# Side-chain chemistry at a nanobody interface with ribosomal protein L30e

A surface that mixes charged and greasy side chains poses a chemical problem: covering the nonpolar parts is favorable, but any charge stripped of water in the process needs a new partner. The site studied here, on 50S ribosomal protein L30e from Nitrososphaerota, was of this kind. It comprised a helix bearing glutamates among hydrophobic residues, with a strand and loops alongside.

Target sequence: MKVLEKVIRDAVAADKYKSGVKEVLQSVKGTKLIIVSKSIDSADRAKLEEQAKAANVAVYEYHGTSVQLGKLCNKPFRITAIAIKSGTAAEIEAIMAEKEAAAAK

Starting nanobody sequence: QVQLQESGGGLVQPGGSLRLSCAASGFTISGAFLRWYRQAPGEEREFVAFISSSGDTTNYADSVKGRFTISRDNGKNTLYLQMNSLKPEDTAVYFCVALSEDVRFSWGQGTQVTVSS

The two are predicted to dock like this:
């Protein structure tokens, strides 16, 4: 099981997350990781990235659709953006390292 | 206030060397995961090098392996990138990045490295 999936499932089970672009924008402070689907509107993506940088929060682009991200969160609806409120530095590092490992090959 | 400040960039001839420094303030790099990224004009930002929180694990982009060395000095709260055998394609703005123990993800402002004759 990928570290990303574990971190999401743990956060959802503990109710330590916010989903939705507006909800994420309102709660960037204190967020450990922002996850966006690739279907996010470009203007919304830009707003999230700007606020995340100012709050020292990483943004990760999920390769699946918003439907797939919703399913990963065990929700019957699409999720375009989710703010994760739990997770260790080691777990967040492992998530970010997946992209870098691909670049290293 | 958490800050990362790069220094040591400049103009260098092909085959030359530079050592970049990244001084952290407002947090300790002890326990942090540290990286260098770079961005050339008109290009997306690319990964250069990684060093783990303990310093035991390093990783490099294929394009810099054997030429660049990442290191950390927790006592000086500073990250380094030793760049040897520099090539024109290494020309970019270099950014240091930290993921701290308390899960804060910080970027430096960048330092320009230009490799040309």
């Amino acid at each position: 099981m990928k570290v990303l999936e574990k971190v999401i499932r743990d956060a959802v089970a503990a109710d330590k997350y916010k989903s939705g672009v507006k909800e994420v924008l309102q709660s960037v402070k204190g967020t450990k990781l922002i996850i966006v689907s690739k279907s996010i509107d470009s203007a919304d993506r830009a707003k999230l990235e700007e606020q995340a940088k100012a709050a020292n929060v990483a943004v990760y682009e999920y390769h699946g659709t918003s439907v797939q991200l919703g399913k990963l969160c065990n929700k019957p609806f699409r999720i375009t953006a989710i703010a994760i409120k739990s997770g260790t530095a080691a777990e967040i590092e492992a998530i970010m390292a997946e992209k870098e490992a691909a670049a290293a090959k | 206030q958490v800050q990362l400040q790069e220094s040591g960039g400049g103009l260098v001839q092909p085959g030359g060397s530079l050592r970049l420094s990244c001084a952290a303030s407002g947090f300790t790099i002890s326990g942090a995961f540290l990286r260098w990224y770079r961005q050339a004009p008109g290009e997306e930002r690319e990964f250069v090098a990684f060093i783990s929180s303990s310093g035991d694990t390093t990783n490099y982009a294929d394009s810099v392996k054997g030429r660049f060395t990442i290191s950390r000095d927790n006592g000086k709260n500073t990250l380094y990138l030793q760049m040897n055998s520099l090539k024109p394609e290494d020309t970019a703005v270099y950014f240091c990045v930290a993921l701290s123990e308390d899960v804060r993800f910080s970027w430096g402002q960048g330092t320009q490295v230009t490799v040309s004759s």

Residues are numbered sequentially along each chain, not by an antibody convention. All structures and effects on binding were computed, and none was measured in a laboratory. Each trial made replacements in the working design, the best up to that point, and was compared with it.

## The target helix and its flank

Trial 1 made the CDR1 replacement R35->L, and predicted binding was far weaker. The binder's R35 had formed salt bridges with E93 and E100 on the target helix. With leucine, the complex could not be modelled reliably. A shorter, neutral side chain cannot pair with carboxylates, which suggested that the arginine's charge and reach mattered.

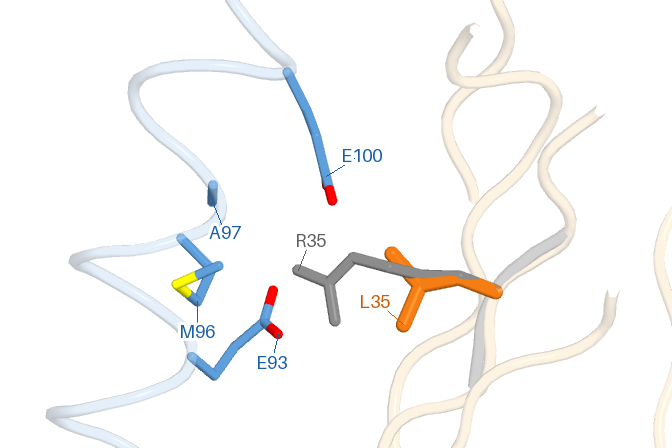
R35->L, laid onto the earlier design's pose near target E93 and E100, with the old side chain gray, the new one orange and target residues blue. Only one of the repeated predictions is pictured each time, with dashes for its possible hydrogen bonds; the discussion ignores those that don't recur across predictions.

Trial 2 combined F33->Y in CDR1 with F50->N in CDR2 and scored far below the working design. The binder's F33 had rested on target A89, A90 and E93, and its F50 on E93. The variant, with a hydroxyl added to one ring and the other exchanged for a small amide, had no dependable binding geometry. Neither change could be blamed individually.

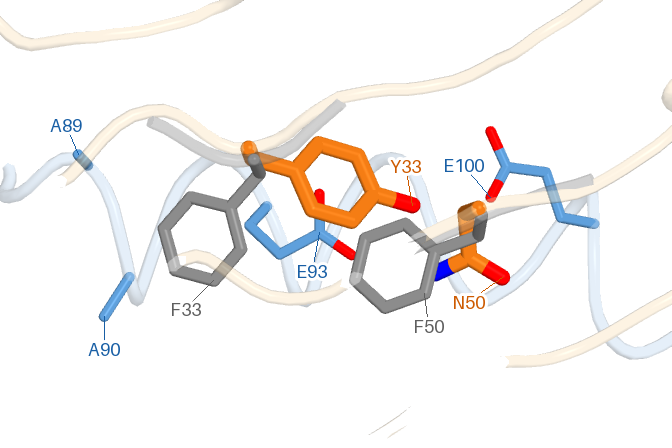
F33->Y and F50->N, overlaid on the earlier pose beside target A89, A90 and E93.

In trial 3, F50->Y together with V103->R in CDR3 was expected to hurt severely. Besides altering the ring against target E93, this pair changed a valine that had lain among target K32, A89 and I92. Its placement on the target became uncertain. Arginine might have been crowded there or repelled by K32, although this trial could not separate the replacements.

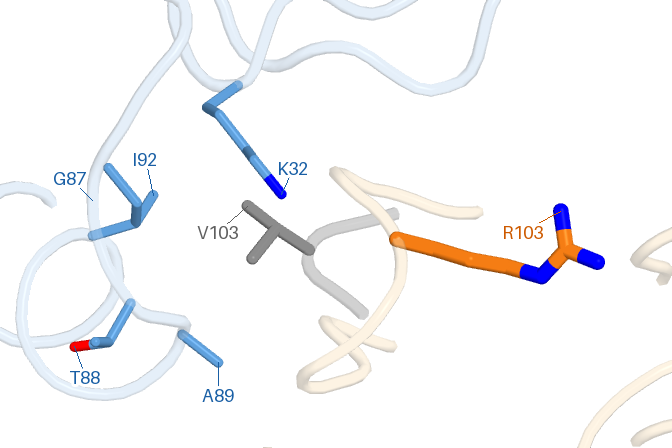
V103->R, superimposed on the earlier pose near target K32, A89 and I92.

Trial 4 paired F33->Y with V103->G, and predicted binding was much weaker. Both positions had touched target A89, and no convincing complex emerged once they were changed. Glycine removes the side chain and loosens the backbone, a possible cost that could not be distinguished from any effect of tyrosine.

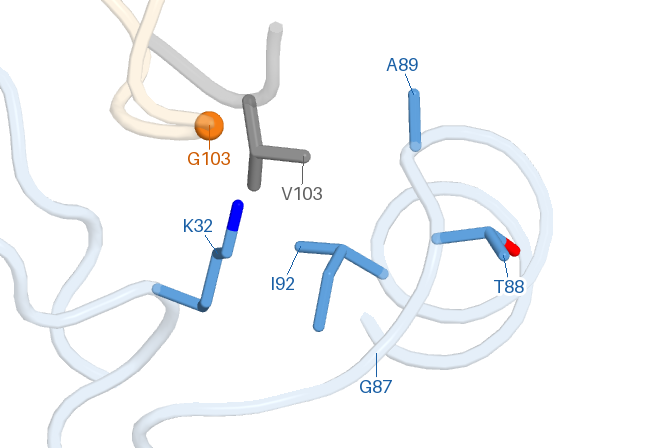
V103->G, laid onto the earlier pose beside target K32, A89 and I92.

## CDR2 and CDR3, near target E93 and N56

The replacements F50->K and R104->L, in trial 5, scored far below the working design. They removed the binder's ring against target E93 and the arginine that had leaned on target N56. Lysine might seem suited to an acidic helix, but without a trustworthy pose its contribution remained unknown.

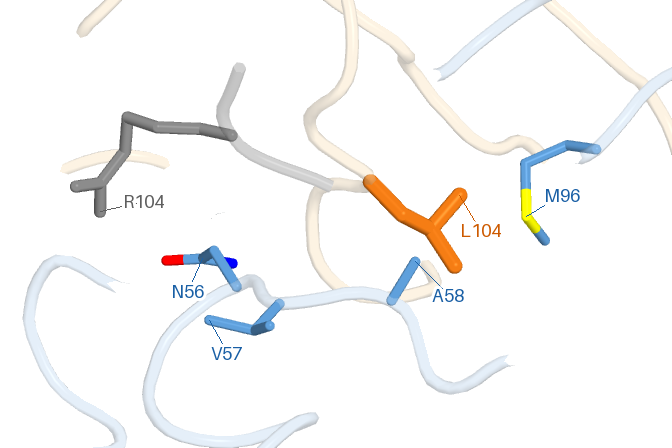
R104->L, overlaid on the earlier pose near target N56, V57 and A58.

Trial 6 introduced R104->P alone, which was expected to hurt greatly. The binder's R104 had contacted target N56 just beside F105, whose backbone hydrogen-bonded to that same asparagine. The proline variant found no well-defined position. Proline restricts backbone angles and lacks an amide hydrogen, so a distorted loop was as plausible a cause as the missing arginine.

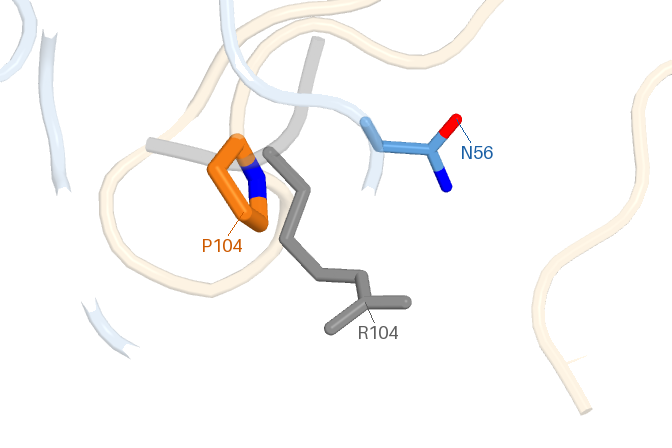
R104->P, shown with target N56.

With E101->D and R104->G in trial 7, predicted binding was far weaker. The binder's E101 had only grazed target A89, while R104 had lain against N56, and the new complex was too uncertain to interpret. Leucine, proline and glycine at 104 had all accompanied large losses, hinting that arginine supported the loop, though only proline was tested alone.

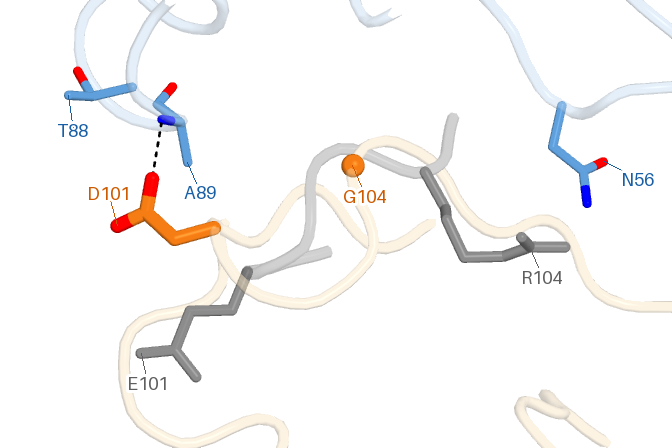
E101->D and R104->G, shown with target N56, T88 and A89.

Trial 8 made F50->Y alone and scored above the working design. Tyrosine kept the ring's contact with target E93 and added a hydrogen bond to it, while the binder's framework residue Y37 gained packing against target E100. The hydroxyl probably helped by giving the carboxylate a polar partner. The result also pointed to V103->R as the likely liability in trial 3. The Y50 variant became the working design.

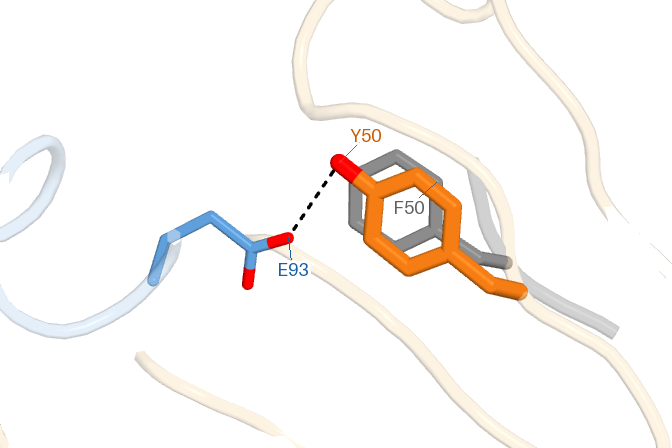
F50->Y, shown with target E93.

In trial 9, E101->Y with F105->L was expected to hurt badly. The binder's E101 had been marginal to the interface, whereas F105 had covered target V57, A58 and M96 and shared a backbone hydrogen bond with N56. No reliable arrangement was found. Leucine may have filled that nonpolar patch poorly, but the new tyrosine could also have been responsible.

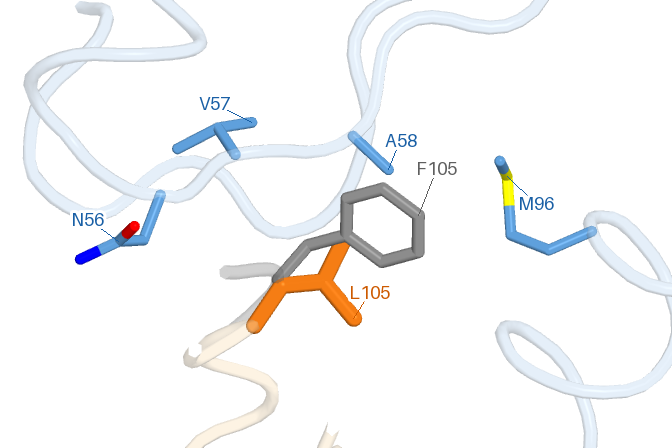
F105->L, shown with target N56, V57, A58 and M96.

Trial 10 made F105->W, and predicted binding was weaker. Tryptophan retained the contacts with target V57, A58 and M96 and hydrogen-bonded to N56 through its backbone, but the binder's neighboring S106 lost its hydrogen bond to N56. The larger ring reached no new partner and may have nudged the loop out of place.

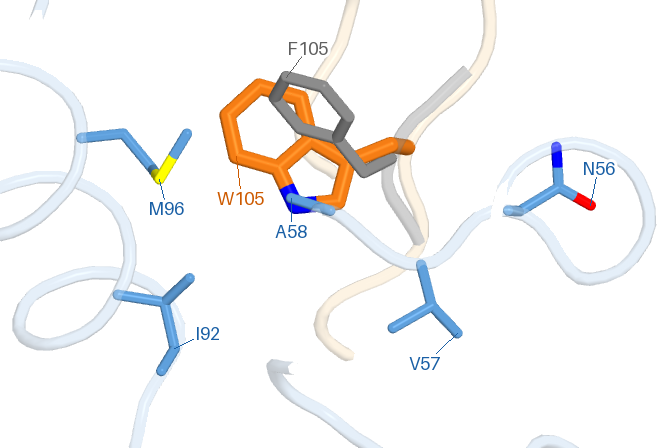
F105->W, shown with target N56, V57, A58 and M96.

## Around the start of the target helix

The replacement V103->S, in trial 11, was expected to help. Valine had packed against target K32, A89 and I92. Serine stayed against K32 and hydrogen-bonded to the backbone of target G87 and A89. The first turn of a helix leaves backbone groups unpaired, and a small hydroxyl could plausibly satisfy them in a way that valine, arginine and glycine could not.

The surroundings shifted too. The binder's D102 backbone gained a hydrogen bond to target K32, and its R45 met target K53. Binder F105 now packed against N56, giving up its backbone-to-backbone bond there and its contact with V57, while S106 also lost its bond to N56. S103 was carried forward with Y50.

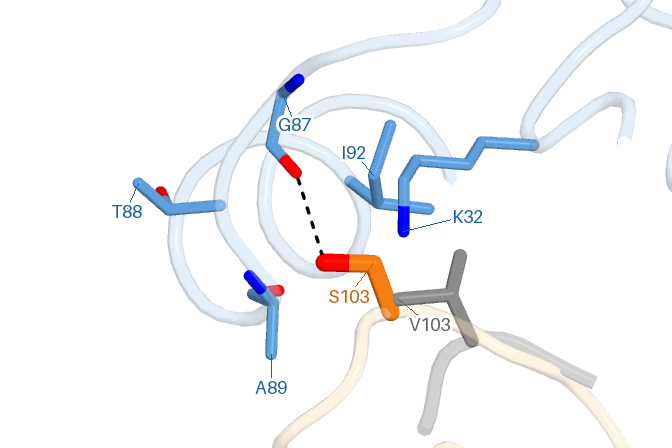
V103->S, shown with target K32, G87 and A89.

Trial 12 made F33->V and scored far below the working design. The binder's phenylalanine had spanned target A89, A90 and E93, and with valine the pose became uncertain. Alanines offer a shallow surface, which a broad ring probably covered better than a short, branched side chain could.

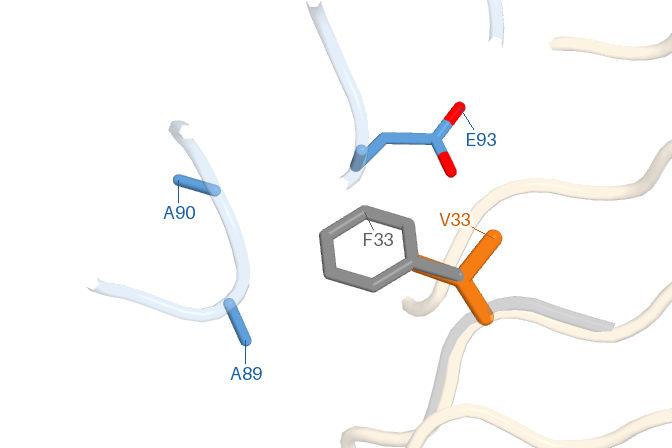
F33->V, superimposed on the earlier pose near target A89, A90 and E93.

For S100->L in the binder's CDR3, in trial 13, predicted binding was much weaker. Leucine only brushed target A89, as serine had, and the binder's F33 lost contact with target A90. These small differences did not explain so large a drop.

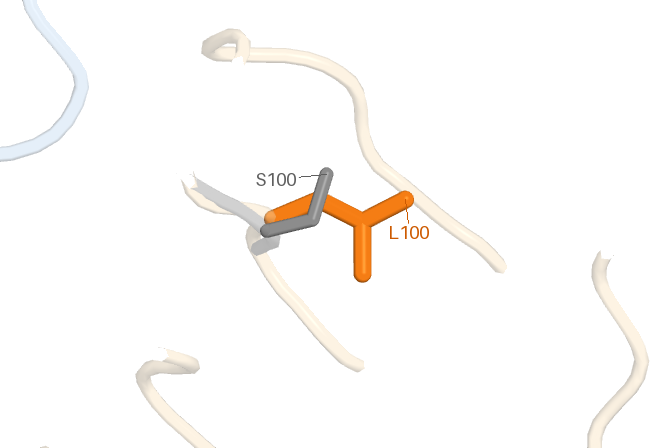
S100->L, with no target residue close enough to be drawn.

Trial 14 made S100->P, which was expected to hurt severely. Serine's slight contact with target A89 gave way to a complex that could not be placed with confidence. Taken with the leucine result, this suggested that the binder's S100 mattered to the shape of CDR3 more than to direct contact.

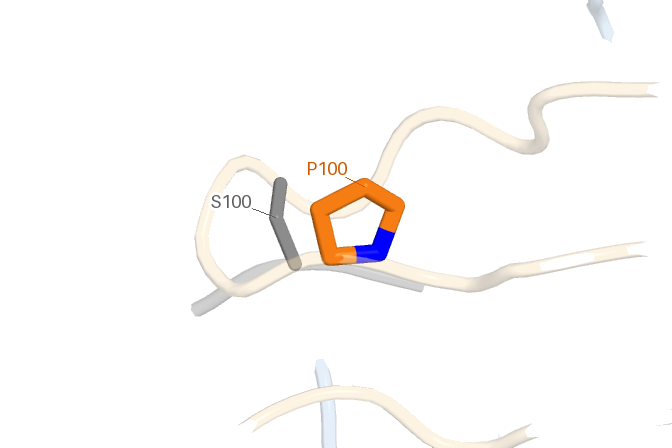
S100->P, with no target residue near enough to appear.

## Along the face of the target helix

In trial 15, L99->I in CDR3 scored far below the working design. The binder's leucine had lain against target I92 and E93, and its isomer yielded no credible pose. Isoleucine is similarly hydrophobic but branches nearer the backbone, so the position appeared sensitive to shape.

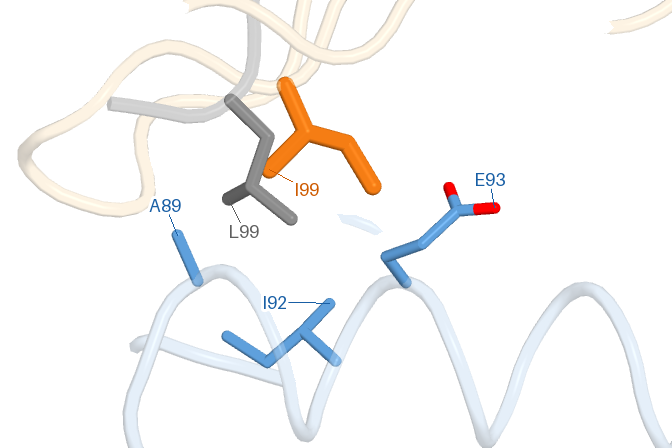
L99->I, shown with target A89, I92 and E93.

Trial 16 combined F33->Y with Y50->R, and predicted binding was stronger. The binder's Y33 preserved the ring contacts with target A89, A90 and E93. Its R50 gave up tyrosine's hydrogen bond and packing with E93, instead lying against target A97 and forming a salt bridge with E100. That charge pairing was a plausible source of the gain, but neither replacement was tested alone. Y33, present in the losses of trials 2 and 4, was evidently acceptable in this setting. Both replacements entered the working design.

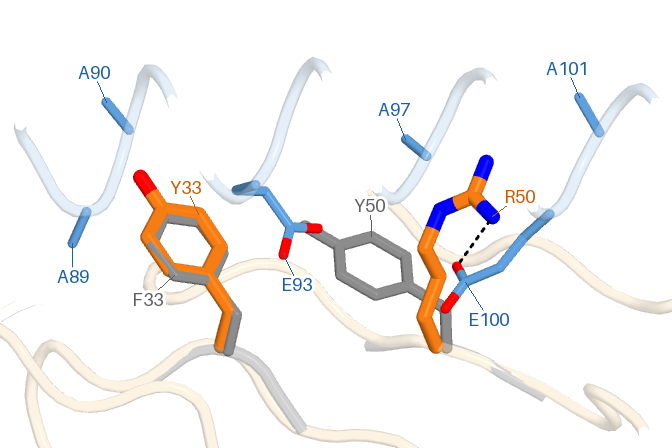
F33->Y and Y50->R, shown with target A89, A90, E93, A97 and E100.

The replacement L99->F, in trial 17, was expected to hurt greatly. Phenylalanine kept leucine's contacts with target I92 and E93 and also reached A89, and the binder's F105 regained its backbone-to-backbone bond with target N56. However, binder Y33 lost A89 and A90, and R45 parted from target K53. The bulkier ring seemed to displace Y33, supporting the inference that position 99 needed leucine's particular shape.

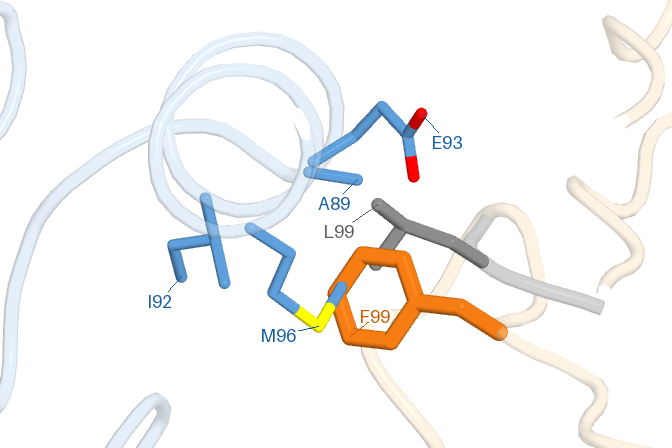
L99->F, shown with target A89, I92, E93 and M96.

## The resulting interface

The best design overall came from trial 16 and differed from the start by F33->Y, F50->R and V103->S. It scored far above the starting nanobody, and its interface was predicted with confidence.

Final nanobody sequence: QVQLQESGGGLVQPGGSLRLSCAASGFTISGAYLRWYRQAPGEEREFVARISSSGDTTNYADSVKGRFTISRDNGKNTLYLQMNSLKPEDTAVYFCVALSEDSRFSWGQGTQVTVSS

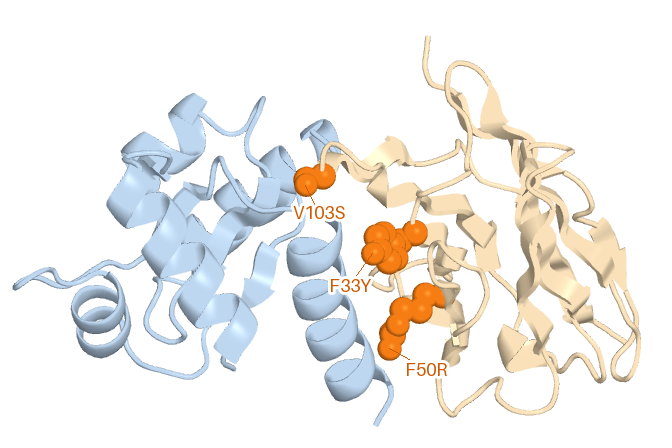
The whole final complex, with the target pale blue, the binder pale orange and side chains that differ from the start as orange spheres.

The predictions favored a binder that gave the target's glutamates charged or hydrogen-bonding partners. Binder R35 paired with target E93 and E100, and Y37 and F47 also met E100. At position 50, tyrosine was preferred to phenylalanine, and arginine did better still when accompanied by Y33. The nonpolar surface called for closely fitted side chains: an aromatic ring at 33 over target A89 and A90, leucine at 99 against I92, and phenylalanine at 105 against N56, I92 and M96. At 103, the preference was for a small serine able to bond to the target backbone at G87 and A89.

The same predictions argued against removing the charge at binder position 35, shrinking the ring at 33, enlarging the ring at 105, or putting isoleucine or phenylalanine at 99. They also favored keeping the binder's S100 and R104, despite their limited contacts, and avoiding proline at either position. Binder R45 remained close to the like-charged target K53, a possible liability that no trial examined directly.